The starting design is an antibody Fv modelled against a Y family DNA polymerase protein from Rhodobacterales. VH rests mainly on helices, while VL wraps around a target loop.

Target sequence: MAMRGWHMLREEGALTMARQLPVRFDLCASAAFPPARKGRLALQIRQDLWRMLQDLRGFSPVIRVEEEGQGLRVSAGGRAAAPFPRLDCEARIAALLTSPVHRARWLARARIEGLA

Starting design: VH: EVQLVQSGAEVKKPGSSVKVSCKASGGTSSRYYWSWVRQAPGQGLEWMGGIFTIYGITNYAQKFQGRVTITADESTSTAYMELSSLRSEDTAVYYCARESDTEPDEDPFSWGQGTLVTVSS VL: NFMLTQPHSVSESPGKTVTISCTRSSGSIVGGFIYWYQQRPGSAPTTVIYRDPNRASGVPDRFSGSIDSSSNSASLTISGLKTEDEADYYCQSMDFTHKGRVFGGGTKLTVL

The predicted pose of the binder on its target:
């Protein structure tokens, strides 16, 4: 169940990091990523997601990383108190997930050993 | 406990530029967001823009787009705001403010003491 | 951007209670946390309430922040008023559309 402020849920080919259970996306955006260590990637993205949305009332982050083709699909978002500007917040998450400067740092920190 | 110390007051002519600095004492995170907020005499607080220090990513209020440049130097824990093409209407006290990027339940905003910029011919 | 509207001034006697309102013009007050700042004459602002209803460190519990979704507003309530509470007070929230912070116009509190 709960361990020190977040939950790690593992399925075949997927990892979900969530602050609260059950996992719920009141807002969500996703993007494709190259191969990386799922747990490290999720942790990196969570830091910037929190910074972006910490002023959203009731925000409880969820990062889901699942295998997709030769790489990964990341879904980021989580819970929020309604009503909130969902489409605007989702657009911000989408911009974050596609940001080259953010992606470069995240992937460097989540590099798979031997796959330099 | 973080203190933000800003550069001293300046008197400028119309058409010139001013660069105000804001140095933090303490704090070790590189993930701060710095904001610049100004206050004209007898007026309220007006957000000008900010910067995420770790990424160097800036956001500017539409009113100041094209005239303001916000930068930061992580090695000195200092943020800068430069405003160009000064007009008399830019006479104001300019404040820096810094937000933590961590998840503490403590005060997320620290304010500098303010820098008076007077624009007069 | 949305606007945050505050009364221009409020006044009340020492020991009494005052409430300063902050009404959001569009979009729900629920969607974003409200901050409150105090600014004494000639001084920089200081934080009173962050991510409502949390009080900043060192702020007495006679200061409290709340929201009301039906009026689409936030309130700063100050009980047991003291003369040192005389200051300007500003509310503020994040504008997620325009990626910036919106300040209210400010309220001058006079303690008579």
């Amino acid at each position: 169940m709960a361990m020190r402020g977040w939950h790690m849920l593992r399925e075949e080919g997927a990892l979900t990091m969530a602050r609260q259970l059950p996992v719920r996306f009141d807002l969500c955006a996703s993007a494709a990523f190259p191969p990386a260590r799922k747990g490290r990637l999720a942790l990196q993205i969570r830091q910037d997601l929190w910074r972006m949305l910490q002023d959203l009332r009731g925000f409880s982050p969820v990062i889901r990383v699942e295998e997709e083709g030769q790489g990964l699909r990341v879904s980021a978002g989580g819970r929020a108190a309604a009503p909130f500007p969902r489409l605007d917040c989702e657009a911000r998450i989408a911009a974050l997930l596609t940001s080259p400067v953010h992606r470069a740092r995240w992937l460097a920190r989540a590099r798979i050993e031997g796959l330099a | 406990e973080v203190q933000l110390v800003q550069s001293g007051a300046e008197v400028k002519k119309p058409g010139s530029s001013v660069k105000v600095s804001c140095k933090a004492s303490g704090g070790t995170s590189s993930r701060y967001y710095w904001s610049w907020v100004r206050q004209a005499p007898g007026q309220g607080l007006e957000w000008m823009g900010g910067i995420f220090t770790i990424y160097g990513i800036t956001n500017y209020a539409q009113k100041f787009q094209g005239r303001v440049t916000i930068t930061a130097d992580e090695s000195t824990s200092t943020a800068y705001m430069e405003l160009s093409s000064l007009r008399s209407e830019d006479t104001a006290v300019y404040y820096c403010a810094r937000e933590s990027d961590t998840e503490p339940d403590e005060d997320p905003f620290s304010w500098g003491q303010g820098t008076l910029v007077t624009v007069s011919s | 951007n949305f606007m945050l509207t505050q009364p221009h001034s409020v006044s009340e006697s020492p020991g009494k209670t005052v409430t300063i309102s902050c009404t959001r013009s569009s979009g729900s007050i629920v969607g974003g946390f409200i901050y409150w700042y105090q600014q004494r004459p000639g001084s920089a602002p200081t934080t009173v309430i962050y991510r409502d209803p949390n009080r900043a460190s060192g702020v007495p519990d006679r200061f409290s922040g709340s929201i009301d979704s039906s009026s689409n507003s936030a309130s700063l309530t100050i009980s047991g008023l003291k003369t040192e509470d005389e200051a300007d007070y500003y509310c503020q929230s994040m504008d997620f559309t325009h990626k910036g912070r919106v300040f209210g116009g400010g309220t001058k509190l006079t303690v008579l």

Every structure and binding effect here is computed, not observed. Numbering runs sequentially along each chain. Binder residues carry a VH or VL label, and unlabelled residues are the target's.

## Candidate 1

VL Gly32 hydrogen-bonds to Arg57 through its backbone, and VL Asp52 forms a salt bridge with the same arginine. Would VL G32D + D52Y bind better or worse than the starting design?

Prediction: Far worse. No reliable binding pose emerges. Losing the salt bridge is a plausible cause, though either mutation could contribute.

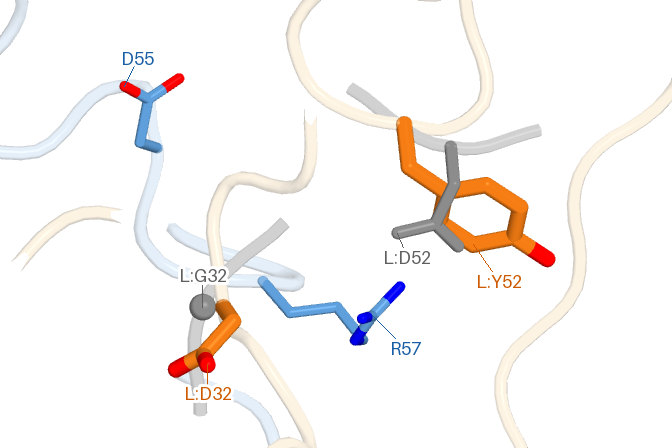
VL G32D + D52Y near Asp55 and Arg57, with old side chains gray, new ones orange and target residues blue. Here and below, any dashes link polar atoms that lie close in one sampled model; the text goes by what most predictions agree on, which may be fewer bonds.

## Candidate 2

VH Asp101 lies against Arg51. Is VH D101L likely to gain or lose affinity?

Prediction: Likely to lose a great deal. The binder's placement becomes uncertain. Leucine is similar in size but uncharged, suggesting that Arg51 favors an acidic neighbor.

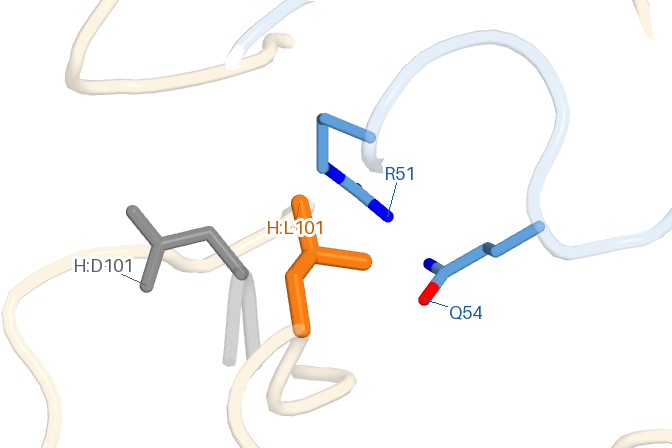
VH D101L beside Arg51 and Gln54.

## Candidate 3

The VL Ile29 backbone hydrogen-bonds to Arg57, and VL Thr97 to Asp88. Suppose VL I29W + T97Y were present. Would this be a poorer binder?

Prediction: Yes, much poorer. No convincing complex forms. Two bulky rings may crowd the interface, but their effects cannot be separated.

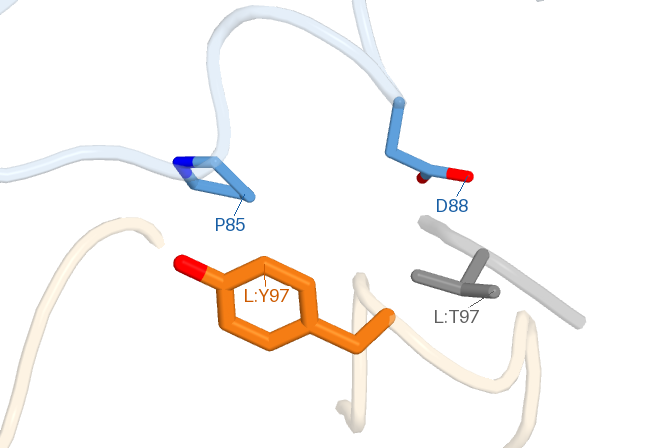
VL T97Y beside Pro85 and Asp88.

## Candidate 4

VL Arg51 grazes Gln54 and Asp55, while VL Asp52 pairs with Arg57. Would VL R51S + D52H bind better or worse than the running best?

Prediction: Far worse. The docking is unresolved. Histidine probably cannot replace the negative charge facing Arg57, and the serine may also cost something.

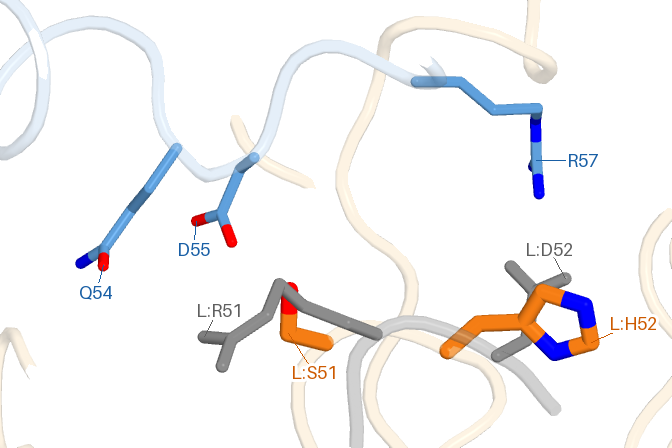
VL R51S + D52H with Gln54, Asp55 and Arg57.

## Candidate 5

VL Arg101 makes a salt bridge with Asp55. Should we expect VL R101Y to gain or lose affinity?

Prediction: A large loss. The binder finds no dependable position, perhaps because neutral tyrosine cannot balance the charge of Asp55.

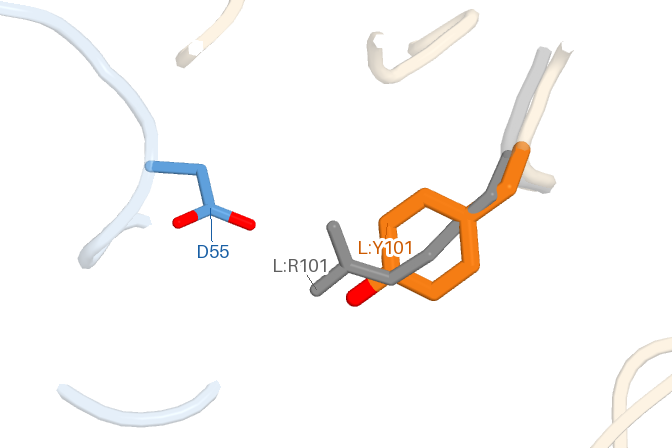
VL R101Y next to Asp55.

## Candidate 6

VH Tyr33 brushes the target's Arg51, and VH Glu103 pairs with Arg46 while leaning on Trp50. Would VH Y33N + E103D make a poorer binder?

Prediction: Yes, by a wide margin. The pose is uncertain. Aspartate keeps the charge but may fall short of Arg46, and losing the tyrosine ring could matter too.

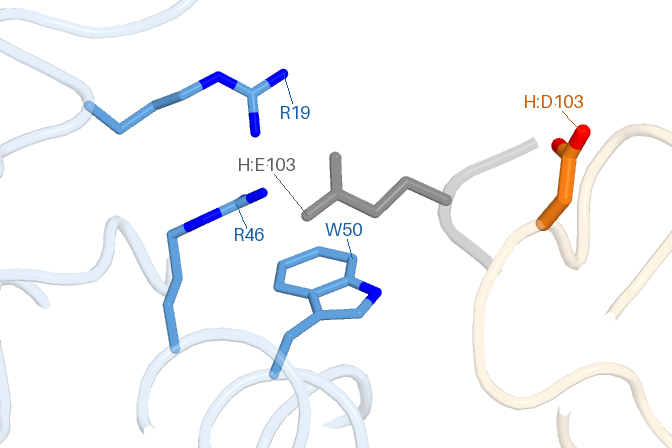
VH E103D among Arg19, Arg46 and Trp50.

## Candidate 7

VL Gly31 makes backbone-to-backbone hydrogen bonds with Arg57 and Pro83. VL Phe33 makes one with Asp55 and covers Asp55, Leu56 and Arg57. Would VL G31K + F33Q bind better or worse?

Prediction: Far worse. No trustworthy arrangement appears. Lysine may disturb the close backbone fit, while glutamine gives up an aromatic surface.

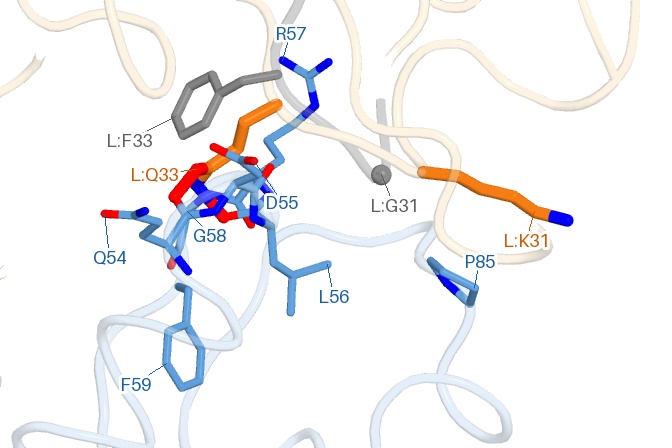
VL G31K + F33Q along Gln54 to Phe59, with Pro85.

## Candidate 8

VH Arg31 touches Gln47 and forms a salt bridge with Asp48, while VL Ala56 has no lasting target contact. Is VH R31N + VL A56P likely to gain or lose affinity?

Prediction: Likely to lose heavily. VH Asn31 rests on Arg51 instead, and VL Pro56 stays clear of the target. The missing salt bridge is the simplest explanation, although proline could act indirectly.

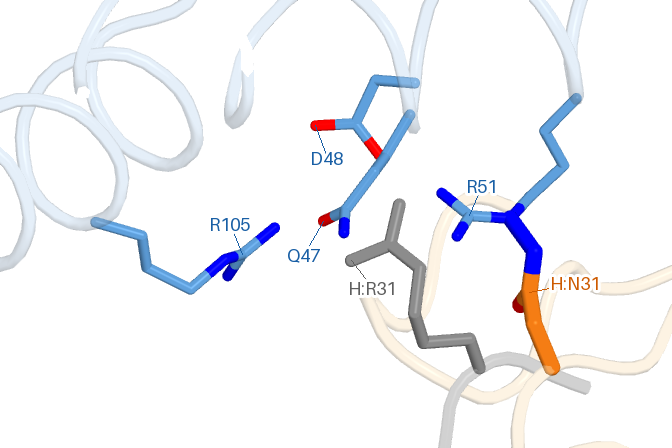
VH R31N with Gln47, Asp48, Arg51 and Arg105.

## Candidate 9

VL Phe33 lies across Asp55, Leu56 and Arg57. Suppose VL F33Y were present. Would binding suffer?

Prediction: No, it improves. Tyrosine keeps the packing and the backbone bond with Asp55, and adds a hydrogen bond to the Gly58 backbone. Its hydroxyl probably supplies the gain while the ring preserves the fit. This becomes the running best.

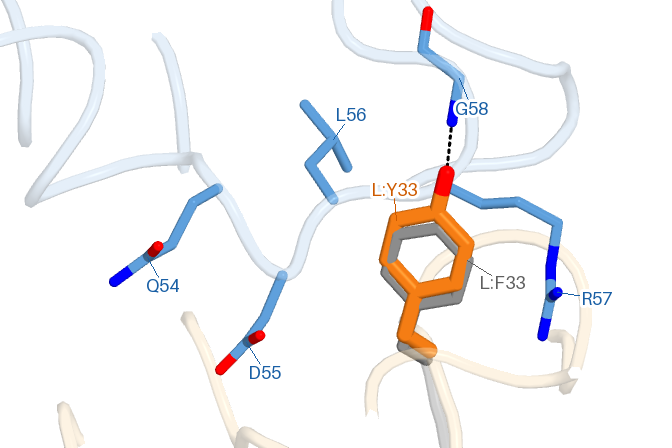
VL F33Y along Gln54 to Gly58.

## Candidate 10

VH Glu99 lightly contacts the target's Arg51 and Gln54, and VL Arg51 now hydrogen-bonds to Gln54. Would VH E99D + VL R51Y bind better or worse than the running best?

Prediction: Far worse. The complex is poorly defined. Shortening the acid or disturbing the bond to Gln54 could each be responsible.

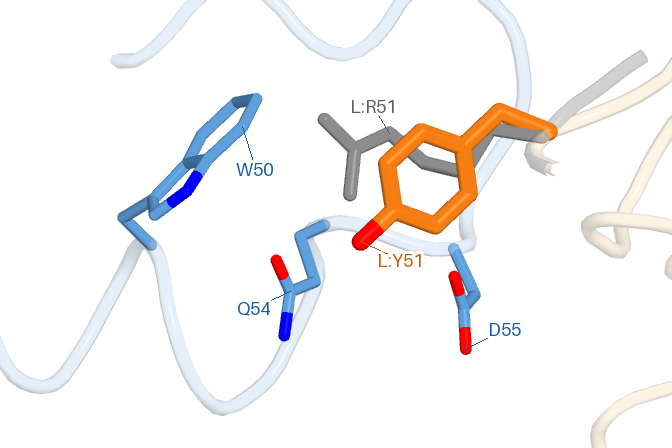
VL R51Y near Trp50, Gln54 and Asp55.

## Candidate 11

VH Glu103 leans on Trp50, and VL Phe96 nestles among Leu53, Asp55, Leu56, Pro85 and Cys89. Does VH E103F + VL F96N stand to gain or lose affinity?

Prediction: A large loss, with no settled pose. Small, polar asparagine probably suits that mostly hydrophobic patch poorly, though the VH mutation also removes a charge near target arginines.

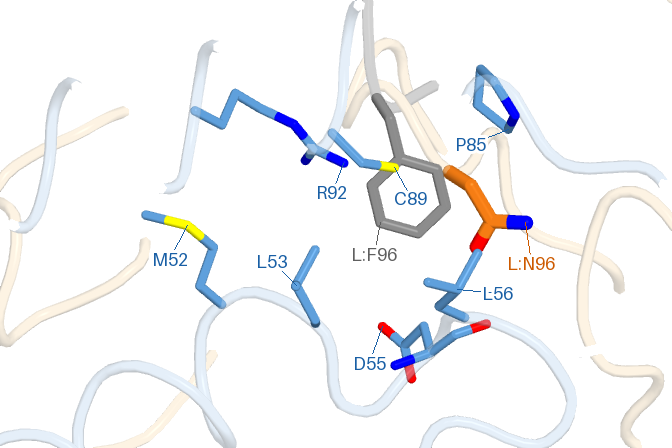
VL F96N among Leu53, Leu56, Pro85, Cys89 and Arg92.

## Candidate 12

VL Asp52 still pairs with Arg57. Would VL D52M alone make a poorer binder?

Prediction: Yes, much poorer. The binder cannot be placed reliably. This mutation isolates the position, supporting the inference that its salt bridge matters.

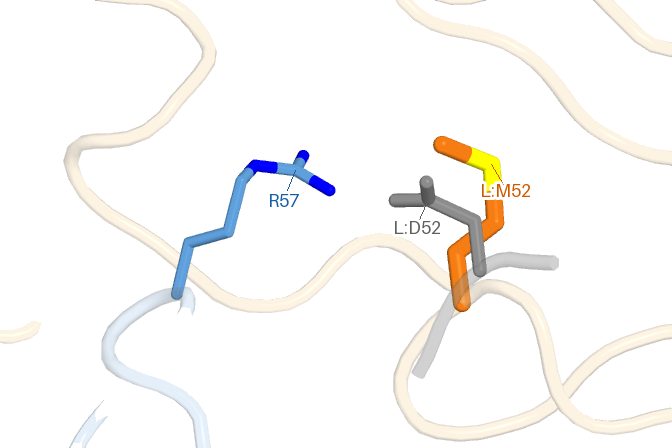
VL D52M beside Arg57.

## Candidate 13

Arg57 meets both the VL Gly32 backbone and the VL Asp52 side chain. Would VL G32E + D52E bind better or worse?

Prediction: Far worse. No clear pose emerges, although VL position 52 stays acidic. The longer side chain may misplace its charge, or VL Glu32 may sit badly beside hydrophobic Leu56 and Pro85.

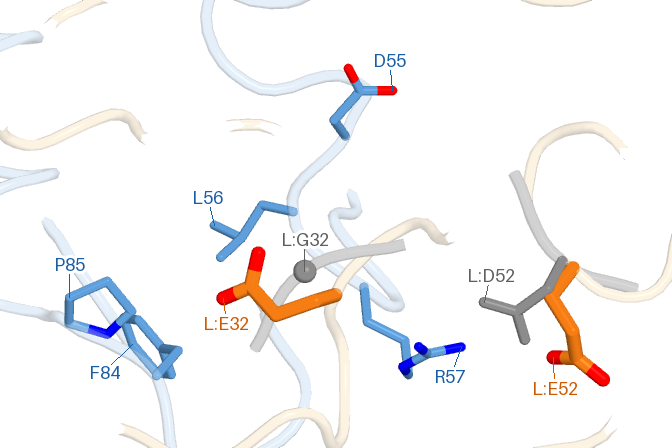
VL G32E + D52E with Leu56, Arg57 and Pro85.

## Candidate 14

VL Gly31 pairs its backbone with those of Arg57 and Pro83. Is VL G31L likely to gain or lose affinity?

Prediction: Likely to lose affinity. Leucine reaches Phe84 and Pro85 but gives up those backbone bonds. VL Ile29 also loses its bond to Arg57, and VL Ser28 leaves Pro83. The side chain seems to displace the loop, and new hydrogen bonds from VH Arg31 to Gln44 and Gln47 apparently do not compensate.

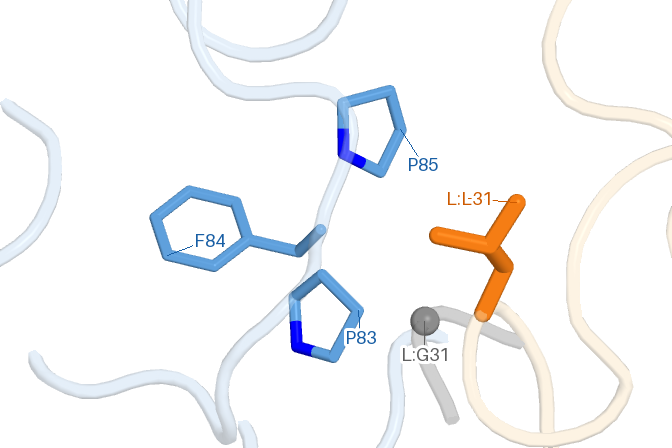
VL G31L beside Pro83, Phe84 and Pro85.

## Candidate 15

VH Pro104 skims Arg19 and Trp50, and the VL Gly32 backbone bonds to Arg57. Suppose VH P104D + VL G32F were present. Would this be a poorer binder?

Prediction: No, a better one, and the new running best. VL Phe32 keeps the backbone bond and settles against Leu56 and Pro85, while VH Asp104 only grazes Met3 and Arg19. VL Met94 meets Asp55, VL Phe96 trades Asp55 for Arg92, and VL Ser28 and VL Gly31 release Pro83. The added hydrophobic packing may help, as may an acid near Arg19, but neither mutation is tested alone.

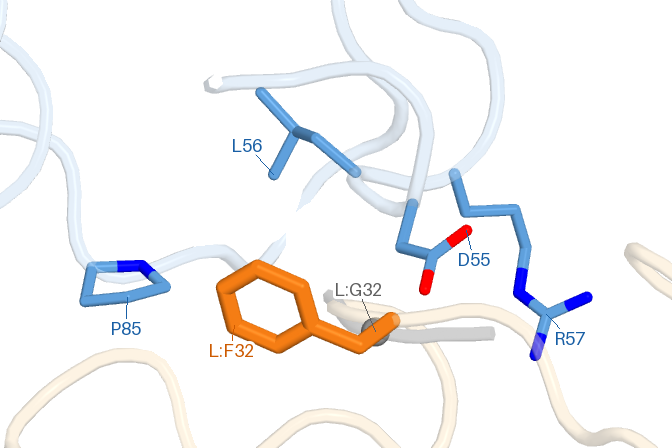
VL G32F with Asp55, Leu56, Arg57 and Pro85.

## What the target wants

The best design carries VH P104D + VL G32F + VL F33Y and is predicted to bind far better than the start.

Final design: VH: EVQLVQSGAEVKKPGSSVKVSCKASGGTSSRYYWSWVRQAPGQGLEWMGGIFTIYGITNYAQKFQGRVTITADESTSTAYMELSSLRSEDTAVYYCARESDTEDDEDPFSWGQGTLVTVSS VL: NFMLTQPHSVSESPGKTVTISCTRSSGSIVGFYIYWYQQRPGSAPTTVIYRDPNRASGVPDRFSGSIDSSSNSASLTISGLKTEDEADYYCQSMDFTHKGRVFGGGTKLTVL

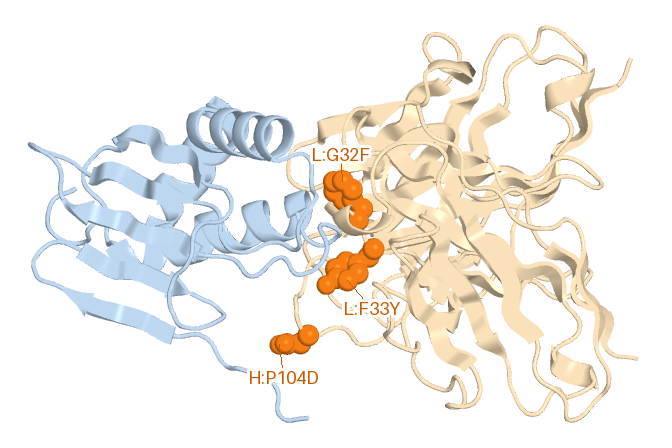
The final complex, with the target pale blue, the binder pale orange and mutated side chains as orange spheres.

The predictions favor a close fit to the target loop from Asp55 to Gly58: glycine at VL 31 for backbone pairing, tyrosine at VL 33 for packing and hydrogen bonding, and aspartate at VL 52 facing Arg57. Phenylalanines at VL 32 and 96 suit the adjoining hydrophobic surface, although that evidence comes from paired mutations.

Along the helices, they favor complementary charges, with acids at VH 99, 101 and 103 near Arg51 and Arg46, and VH Arg31 opposite Asp48. VH Phe52, VH Ile54 and VH Tyr55 add packing but remain untested.

They disfavor hydrophobic replacements for VH Asp101 or VL Asp52, leucine at VL 31, and tyrosine in place of VL Arg101, even though that arginine's salt bridge is absent from the final model. Added bulk fares best where it preserves the residue's backbone bond to the target and reaches a chemically suitable neighbor.